Designing an antibody Fv against a bacterial DUF86 domain-containing protein

This site is a largely helical surface where lysines, an arginine and acidic residues lie among aromatic and aliphatic side chains. A binder has to cover the nonpolar patches while finding partners for the charges beside them. The structures and outcomes described here were model predictions, and none was tested experimentally.

Target sequence: MMPVDKERLILLIGKIDESLNILKKIMEDGESLLKDPVRMGSVKYYLIVAIEACIDICNHIVAKEHLGTPDSYSGCFDILQKFSIIDEHLAAKMTSMAKFRNLLVHLYWKVDDYRVYEILQKNLQDFKEFIKQVSSKYLINDH

Starting Fv: VH: QVQLQESGPGLVKPSETLSLTCSISGVSIEDYELSWIRQSPGKGLEWIGYILFSGATDYNPSLKSRLTISVDTSKNQFSLKITSVTAADTAVYYCASSPLGSSSAFAYWGQGTPVTVSS VL: EIVLTQSPATLSVSPGGRASLSCRASQSVSVFLSWYQQKPGQAPRLVIYGASRRATDISPRFSGSRSGTDFNLTISRMQSGDFAVYFCQQTRSDHYTFGQGTKLEIK

A model of the two together, with the target as the first chain:
């Protein structure tokens, strides 16, 4: 009768947290990262993992709670917002991050490493906020 | 090639709403961060705000209470509204864009459209 | 708010000469500083982003540098099309701000 699998959520949140911890350590290199293709490759990989895990969480909730059918790869975040599982600002941030992941994976020649560095420096907190809002709905209570 | 073009009334009365549209040709608006910037002799270049295809916005705090930026992906357009305008809103208004895979710097600009707030 | 202060306000340089324009940020902006060129009656044109990276189709005569919160734009072998107003811009914060401009004029 529980529609959302809490163990799966905890597993996926764990993948996000692990990726963020590694990304934070790499950030200590500062702008020298832009001249290091090995570390830049690691940043891209862990960003992809973190974004995929957010999308997997999103799709899992939408499917298990029967909230609708996403109209695109990132459309599940709009559905979560529609049902007040995440707020409007966060939904927009996560949708944009999913679009960026598609660039990294499918259109890599359009991605400047400088842009990856911008996201690393400015946007990692969005993942933490996603974990926070999802956890408050599904994991903090005694249900 | 990427081309941006501002459109809208060049004259707006005080206390009314300034409304501009930016049309983008040559590419899909979904692939860009989309901004409005204005330029006046008194304030120079002033960033107004940006919008993403998702509807995510961020606004200049000094203007935020009077601003709406909207996007219409089906028309490949985005728009600006500033309510309750005064003479301080007189400026040349630019739309600008940055490819999502590149820096957030403004790689493409419209030609600019002058807007005067006057009776 | 991050304030960008440009100096000098006006710089006079002979054709063929070298110009150096300064932009100082009121706090750290990391490398998230860009330079734009604006000619009369035209929109700004991106010249440098990321403190030192040239935008598409920008001559190698243009270079940018950073030392802490101090940024410089250097233009070598000045050509007639280089005389314009130059603005710096930071995108470190979500509230993007511009410097007040440096007018680069023919000596």
């Amino acid at each position: 009768m529980m529609p959302v699998d809490k163990e799966r959520l905890i597993l996926l949140i764990g993948k996000i947290d692990e990726s963020l911890n590694i990304l934070k350590k790499i950030m200590e290199d500062g702008e020298s990262l832009l001249k290091d293709p090995v570390r830049m490759g690691s940043v891209k990989y862990y960003l992809i993992v973190a974004i995929e895990a957010c999308i997997d969480i999103c799709n899992h909730i939408v499917a298990k709670e029967h909230l609708g059918t996403p109209d695109s790869y990132s459309g599940c975040f709009d559905i979560l917002q529609k049902f007040s599982i995440i707020d409007e600002h966060l939904a927009a941030k996560m949708t944009s991050m999913a679009k960026f992941r598609n660039l990294l994976v499918h259109l890599y020649w359009k991605v400047d490493d400088y842009r990856v560095y911008e996201i690393l420096q400015k946007n990692l907190q969005d993942f933490k906020e996603f974990i926070k809002q999802v956890s408050s709905k599904y994991l903090i209570n005694d249900h | 090639q990427v081309q941006l073009q501002e459109s809208g009334p060049g004259l707006v009365k005080p206390s009314e709403t300034l409304s501009l549209t930016c049309s983008i040709s040559g590419v899909s608006i979904e692939d860009y961060e989309l901004s409005w910037i204005r330029q006046s002799p008194g304030k120079g270049l002033e960033w107004i705000g940006y919008i993403l295809f998702s509807g995510a916005t961020d606004y200049n705090p000094s203007l935020k209470s009077r601003l709406t930026i909207s996007v219409d992906t089906s028309k490949n357009q985005f728009s600006l509204k500033i309510t309750s305008v005064t003479a301080a809103d007189t400026a040349v208004y630019y739309c600008a864009s940055s490819p999502l895979g590149s820096s957030s710097a403004f790689a493409y600009w419209g030609q600019g459209t002058p807007v005067t707030v006057s009776s | 708010e991050i304030v960008l202060t440009q100096s000098p306000a006006t710089l006079s340089v002979s054709p063929g000469g070298r110009a150096s324009l300064s932009c100082r940020a009121s706090q750290s902006v990391s490398v998230f500083l860009s330079w734009y060129q604006q000619k009369p009656g035209q929109a700004p044109r991106l010249v440098i982003y990321g403190a030192s990276r040239r935008a598409t189709d920008i001559s190698p005569r243009f270079s940018g540098s950073r030392s802490g919160t101090d940024f410089n734009l250097t233009i070598s072998r000045m050509q007639s099309g280089d005389f314009a107003v130059y603005f710096c811009q930071q995108t470190r914060s979500d509230h993007y701000t511009f410097g007040q401009g440096t007018k680069l004029e023919i000596k």

The prefixes H: and L: mark the binder's heavy and light chains, and unprefixed residues belong to the target. Numbering is sequential along each chain and follows no antibody scheme.

In the starting model, CDR-H2 lay against A92, T95, S96 and K99, and CDR-H3 reached D112, Y114, R115 and E118. The light chain met E31 and residues from D112 to K122. This design served as the first lead.

Predicted binding after H:D31->E + L:V31->T deteriorated sharply. H:D31 in CDR-H1 had formed a salt bridge with K99, and L:V31 in CDR-L1 had rested against E31 and Y117. The variant could not be placed reliably, so any explanation was tentative: the longer acid may have misaligned the bridge, or threonine may have been too polar beside Y117.

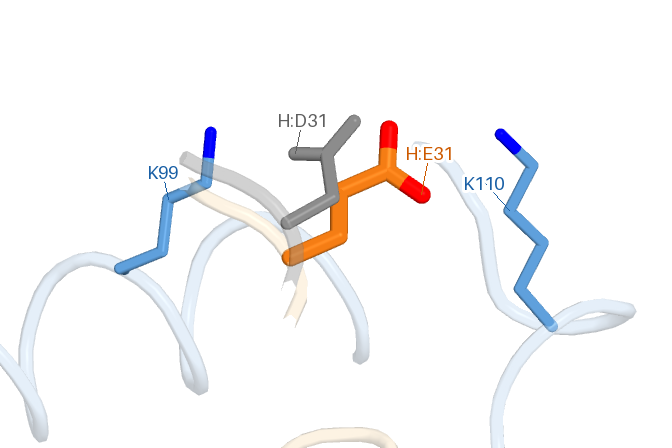
H:D31->E near K99 and K110, with the variant laid onto the earlier pose, the old side chain gray, the new one orange and target residues blue. The close-ups each come from a single predicted structure, whose polar contacts are dashed; the text goes by what most predictions agree on, which may be fewer bonds.

When H:L52->Y + H:S104->R + L:R53->Y was introduced, the modelled complex was much weaker, with no dependable pose. H:L52 had only grazed S96, and L:R53 had leaned on Y114. H:S104 in CDR-H3 had hydrogen bonded to E118 through both backbone and side chain. Arginine might have paired with that glutamate, but its bulk and the positive R115 and K122 nearby could have outweighed this.

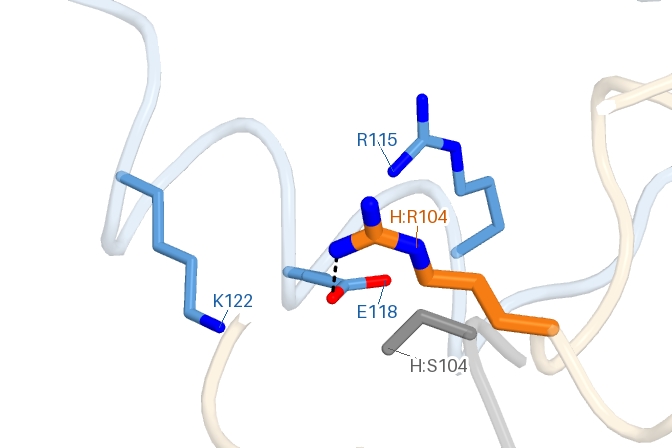
H:S104->R with R115, E118 and K122.

The H:G101->R + H:S104->G variant was compared with the current lead, and its predicted binding was far worse. H:G101 had made a backbone-to-backbone hydrogen bond with D112. The new pose was again uncertain, although glycine necessarily removed the hydroxyl that H:S104 had offered E118 and may have loosened the loop.

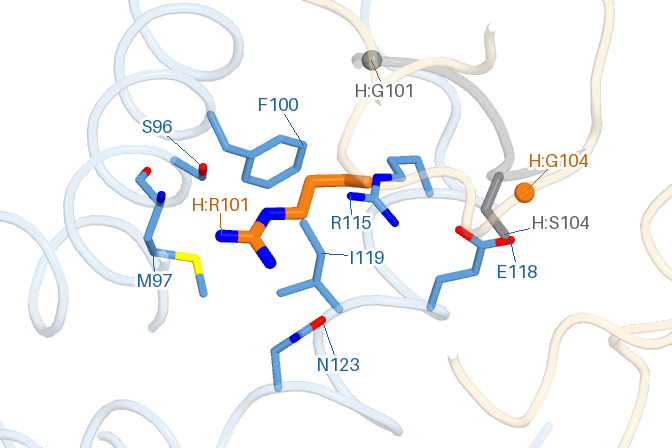
H:G101->R + H:S104->G laid onto the earlier pose, with surrounding residues including F100, R115 and E118.

H:L100->Y + L:R92->V raised the predicted affinity. The tyrosine in CDR-H3 kept leucine's backbone hydrogen bond to R115, added one to the backbone of S96, and settled against S96, K99 and F100. A ring with a polar tip appeared to suit this partly nonpolar spot. L:92 in CDR-L3 was marginal to the interface with either residue, making tyrosine the likelier contributor. Both mutations were carried forward.

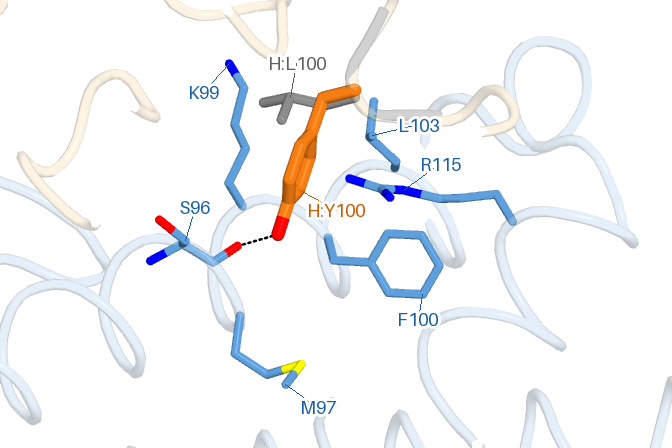
H:L100->Y among S96, M97, K99, F100, L103 and R115.

H:S54->R + H:S104->T yielded a binder expected to grip less firmly than the current lead. Arginine in CDR-H2 gained a salt bridge with D78 but gave up serine's hydrogen bonds to S96 and the A92 backbone. Threonine still bonded to E118, though no longer through its backbone, and H:Y100 lost its contacts with F100 and R115. The new ion pair apparently could not repay these losses.

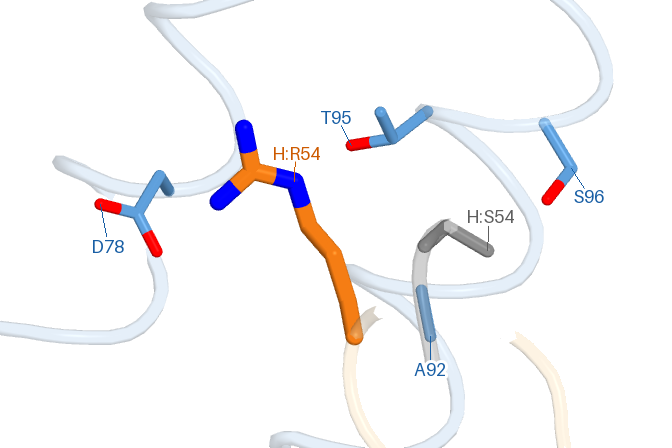
H:S54->R with D78, A92, T95 and S96.

The affinity of H:F53->Y + H:Y100->D was estimated to be lower than that of the current lead. H:F53 had covered T95 and K99, whereas tyrosine only brushed K99. Aspartate at H:100 exchanged the ring's packing and the hydrogen bonds to S96 and R115 for a salt bridge with K99. Both changes added polarity and reduced surface contact, which probably explained the decline.

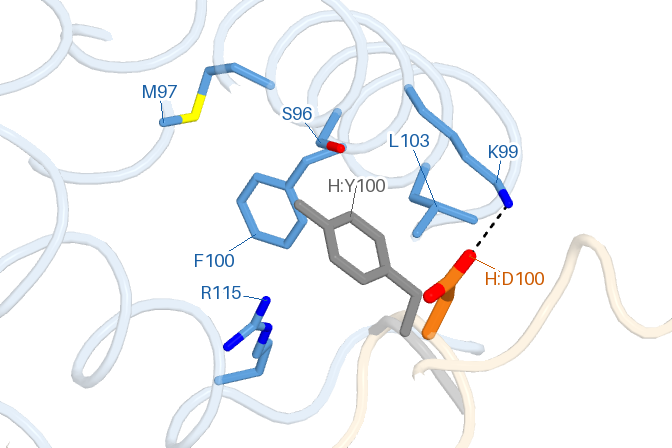
H:Y100->D with neighbors including S96, K99, F100 and R115.

Computed binding after H:G55->V + L:R53->N fell steeply, and the model settled on no trustworthy arrangement. In the current lead, L:R53 in CDR-L2 paired with D112 and lay against Y114, and asparagine lacked both its charge and its reach. H:G55 hardly met A92, but the CDR-H2 turn may have needed glycine's backbone freedom.

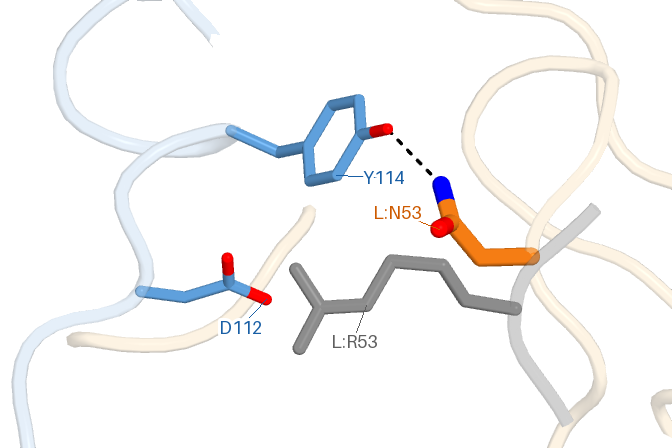
L:R53->N with D112 and Y114.

With H:G101->Y + L:V92->R, the complex was predicted to be tighter. Tyrosine preserved the backbone bond to D112 and added packing against K110 and V111, plausibly by covering nonpolar surface that glycine had left bare. The restored L:R92 only skimmed Q121 and K122. Elsewhere, H:F53 gained contact with S96 and H:D58 formed a salt bridge with K93. This variant became the lead.

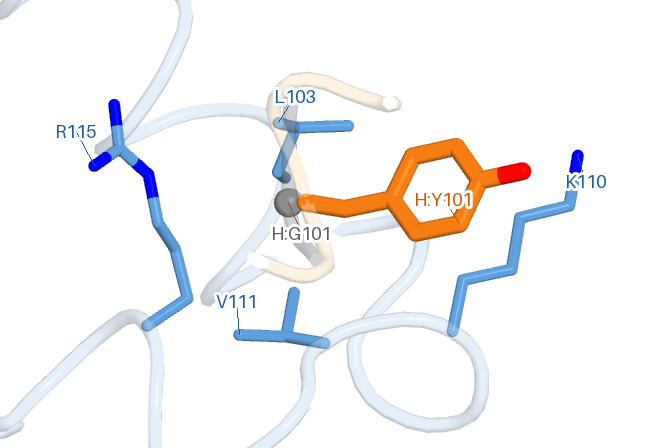
H:G101->Y with L103, K110, V111 and R115.

Set against the current lead, H:T57->S + H:D58->E + L:V31->I was predicted to bind better. The larger isoleucine kept contact with E31 and Y117 and also reached Y114. In CDR-H2, glutamate maintained the bridge to K93, while H:57 remained at the fringe near H89. H:F53 lost its contact with S96. Fuller coverage of the tyrosines was a plausible cause of the gain, though not an isolated one. All three mutations were kept.

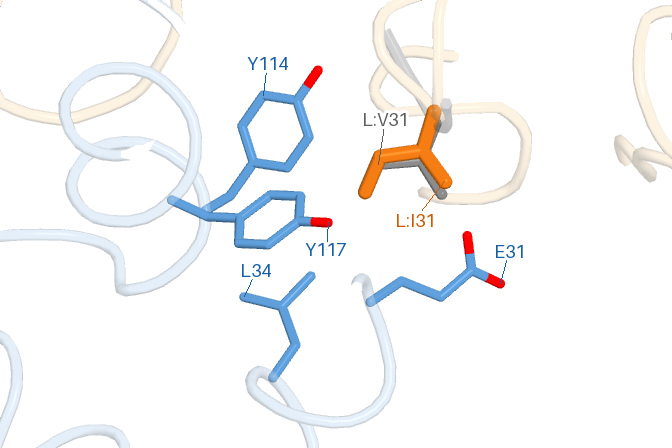
L:V31->I with E31, L34, Y114 and Y117.

H:L52->E + L:F32->I increased the computed affinity. Glutamate in CDR-H2 hydrogen bonded to S96, which leucine had scarcely reached. Isoleucine in CDR-L1 gave up Y114 and Y117, kept E118 and Q121, and added K122. New hydrogen bonds joined L:S30 to Y117 and H:Y50 to K93, and H:F53 regained S96, although H:Y100 lost its packing against R115. The smaller side chain may have let neighboring polar groups seat better. Both mutations entered the lead.

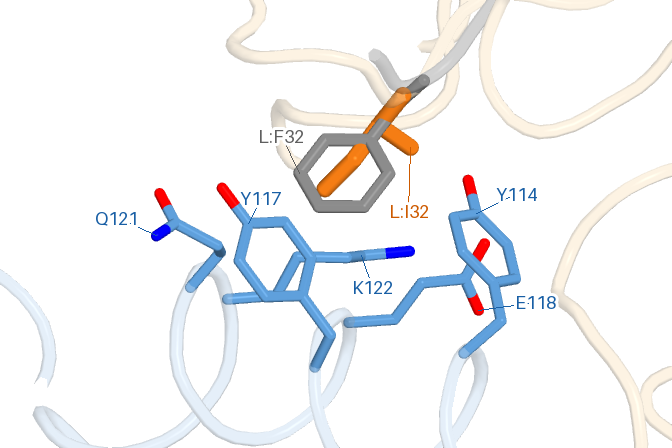
L:F32->I with Y114, Y117, E118, Q121 and K122.

H:Y100->F + H:S104->G gave a binder modelled to hold the target far less firmly. Each mutation removed a hydroxyl. Phenylalanine retained only contact with S96, losing F100, L103 and the hydrogen bonds to S96 and R115, while glycine let go of E118. H:S103 and L:Y49 also came away from Y114, suggesting that the wider interface had shifted.

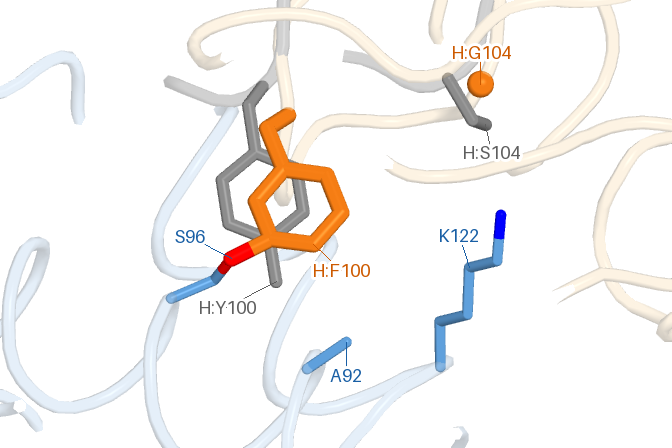
H:Y100->F + H:S104->G with A92, S96 and K122, the old binder laid onto the new pose.

For H:A56->Y + H:S104->D, estimated affinity was below that of the current lead. Aspartate formed salt bridges with R115 and K122 and kept the backbone bond to E118, but replaced serine's side-chain bond with a like charge beside that glutamate. Tyrosine in CDR-H2 added H89 to alanine's contacts with A92 and K93, while H:Y50 and H:E58 both lost K93. Repulsion, crowding or both may have been responsible.

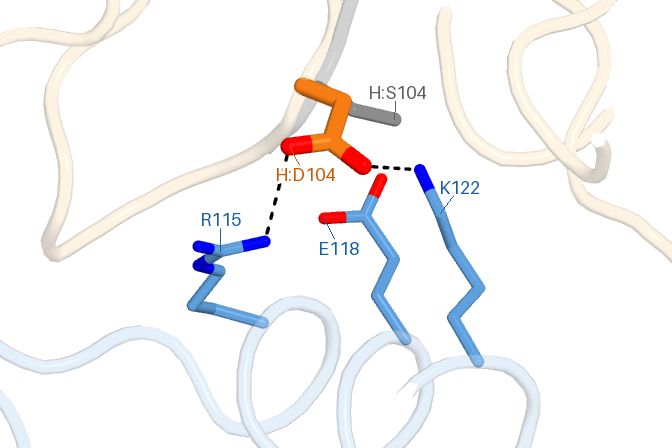
H:S104->D with R115, E118 and K122.

Predicted binding after H:E58->D + H:Y100->L + L:I32->F declined. All three restored starting residues. Aspartate kept K93 but lost the hydrogen bond that glutamate made to H89 in the current lead. Leucine touched K99 and kept the R115 bond, but lost F100, L103 and the S96 bond. Phenylalanine regained Y114 and Y117 while dropping K122, and L:S30 lost its bond to Y117. The result supported the lead's residues as a group.

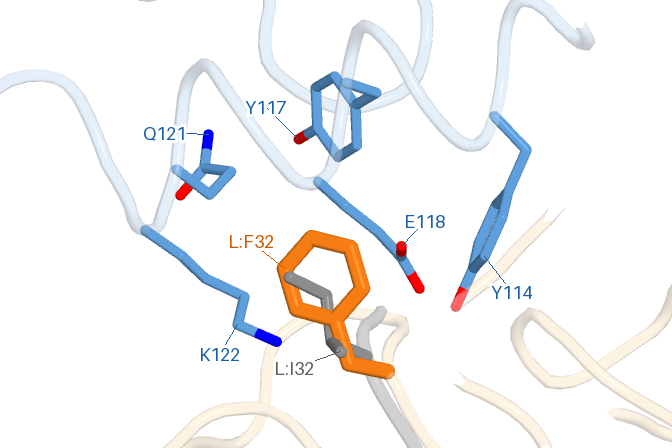
L:I32->F with Y114, Y117, E118, Q121 and K122.

When H:G55->F + H:Y100->F + L:G50->L was introduced, the computed complex was much weaker. This time H:F100 lay against S96, K99, F100 and L103 and kept the R115 bond, but could not hydrogen bond to the S96 backbone. Leucine in CDR-L2 met Y114 and E118, where glycine had only skimmed Y114. H:F55 found no lasting partner, and nearby H:A56 and H:E58 lost K93, hinting at a distorted CDR-H2. H:Y101 also lost V111.

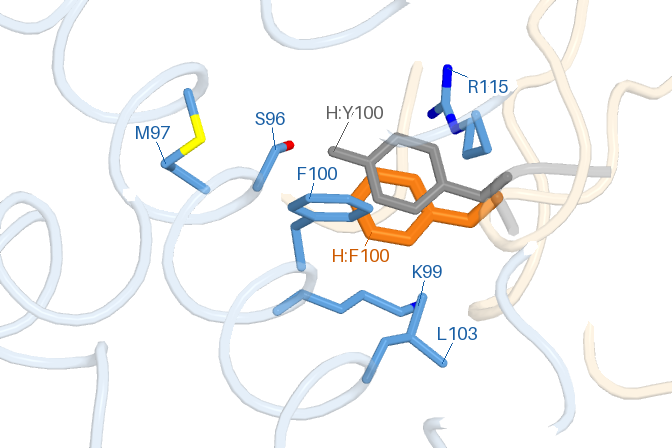
H:Y100->F among S96, M97, K99, F100, L103 and R115.

The H:Y101->D + L:T91->Y variant was predicted to bind worse than the current lead. Aspartate kept the backbone bond to D112 and contact with K110, but lost V111 and formed no salt bridge. Tyrosine in CDR-L3 retained the backbone bond to K122 and pressed against E118. L:I32 lost both of those residues, perhaps displaced by the ring, and H:S103 lost Y114.

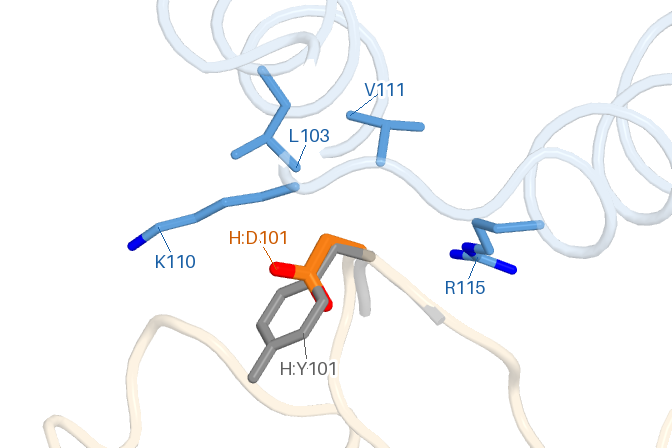
H:Y101->D with L103, K110, V111 and R115.

The best design overall carried H:L52->E + H:T57->S + H:D58->E + H:L100->Y + H:G101->Y + L:V31->I + L:F32->I. It was predicted to bind far better than the starting Fv, with a confidently modelled interface.

Final Fv: VH: QVQLQESGPGLVKPSETLSLTCSISGVSIEDYELSWIRQSPGKGLEWIGYIEFSGASEYNPSLKSRLTISVDTSKNQFSLKITSVTAADTAVYYCASSPYYSSSAFAYWGQGTPVTVSS VL: EIVLTQSPATLSVSPGGRASLSCRASQSVSIILSWYQQKPGQAPRLVIYGASRRATDISPRFSGSRSGTDFNLTISRMQSGDFAVYFCQQTRSDHYTFGQGTKLEIK

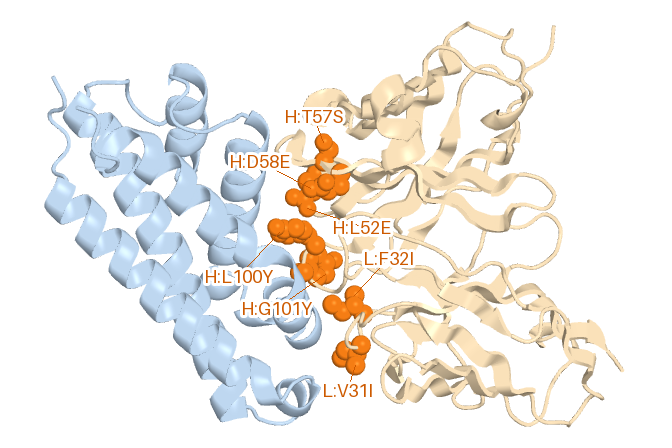
The final complex, with the target pale blue, the binder pale orange and side chains that differ from the start as orange spheres.

Because mutations always came in groups, the preferences at individual positions were inferences. In CDR-H3, the predictions favored tyrosine at H:100, with its ring against F100 and L103 and its hydroxyl available to the S96 backbone. They also favored tyrosine at H:101 over K110 and V111, and a small, neutral serine at H:104 for E118. CDR-H2 did best with hydrogen-bonding side chains for S96 (H:E52 and H:S54), phenylalanine at H:53 over T95 and K99, and glutamate at H:58 for H89 and K93. In the light chain, isoleucine suited L:31 beside Y114 and Y117, and L:32 beside E118, Q121 and K122. The salt bridges from H:D31 to K99 and L:R66 to E31 were present in both the starting and final designs, as was L:R53 against Y114.

The predictions argued against replacing H:S104, putting bulk at H:G55, or removing the hydroxyl of H:Y100. They also argued against trading packing or hydrogen bonds for new salt bridges, since the variants that did so at H:54, H:100 and H:104 all fell behind the current lead.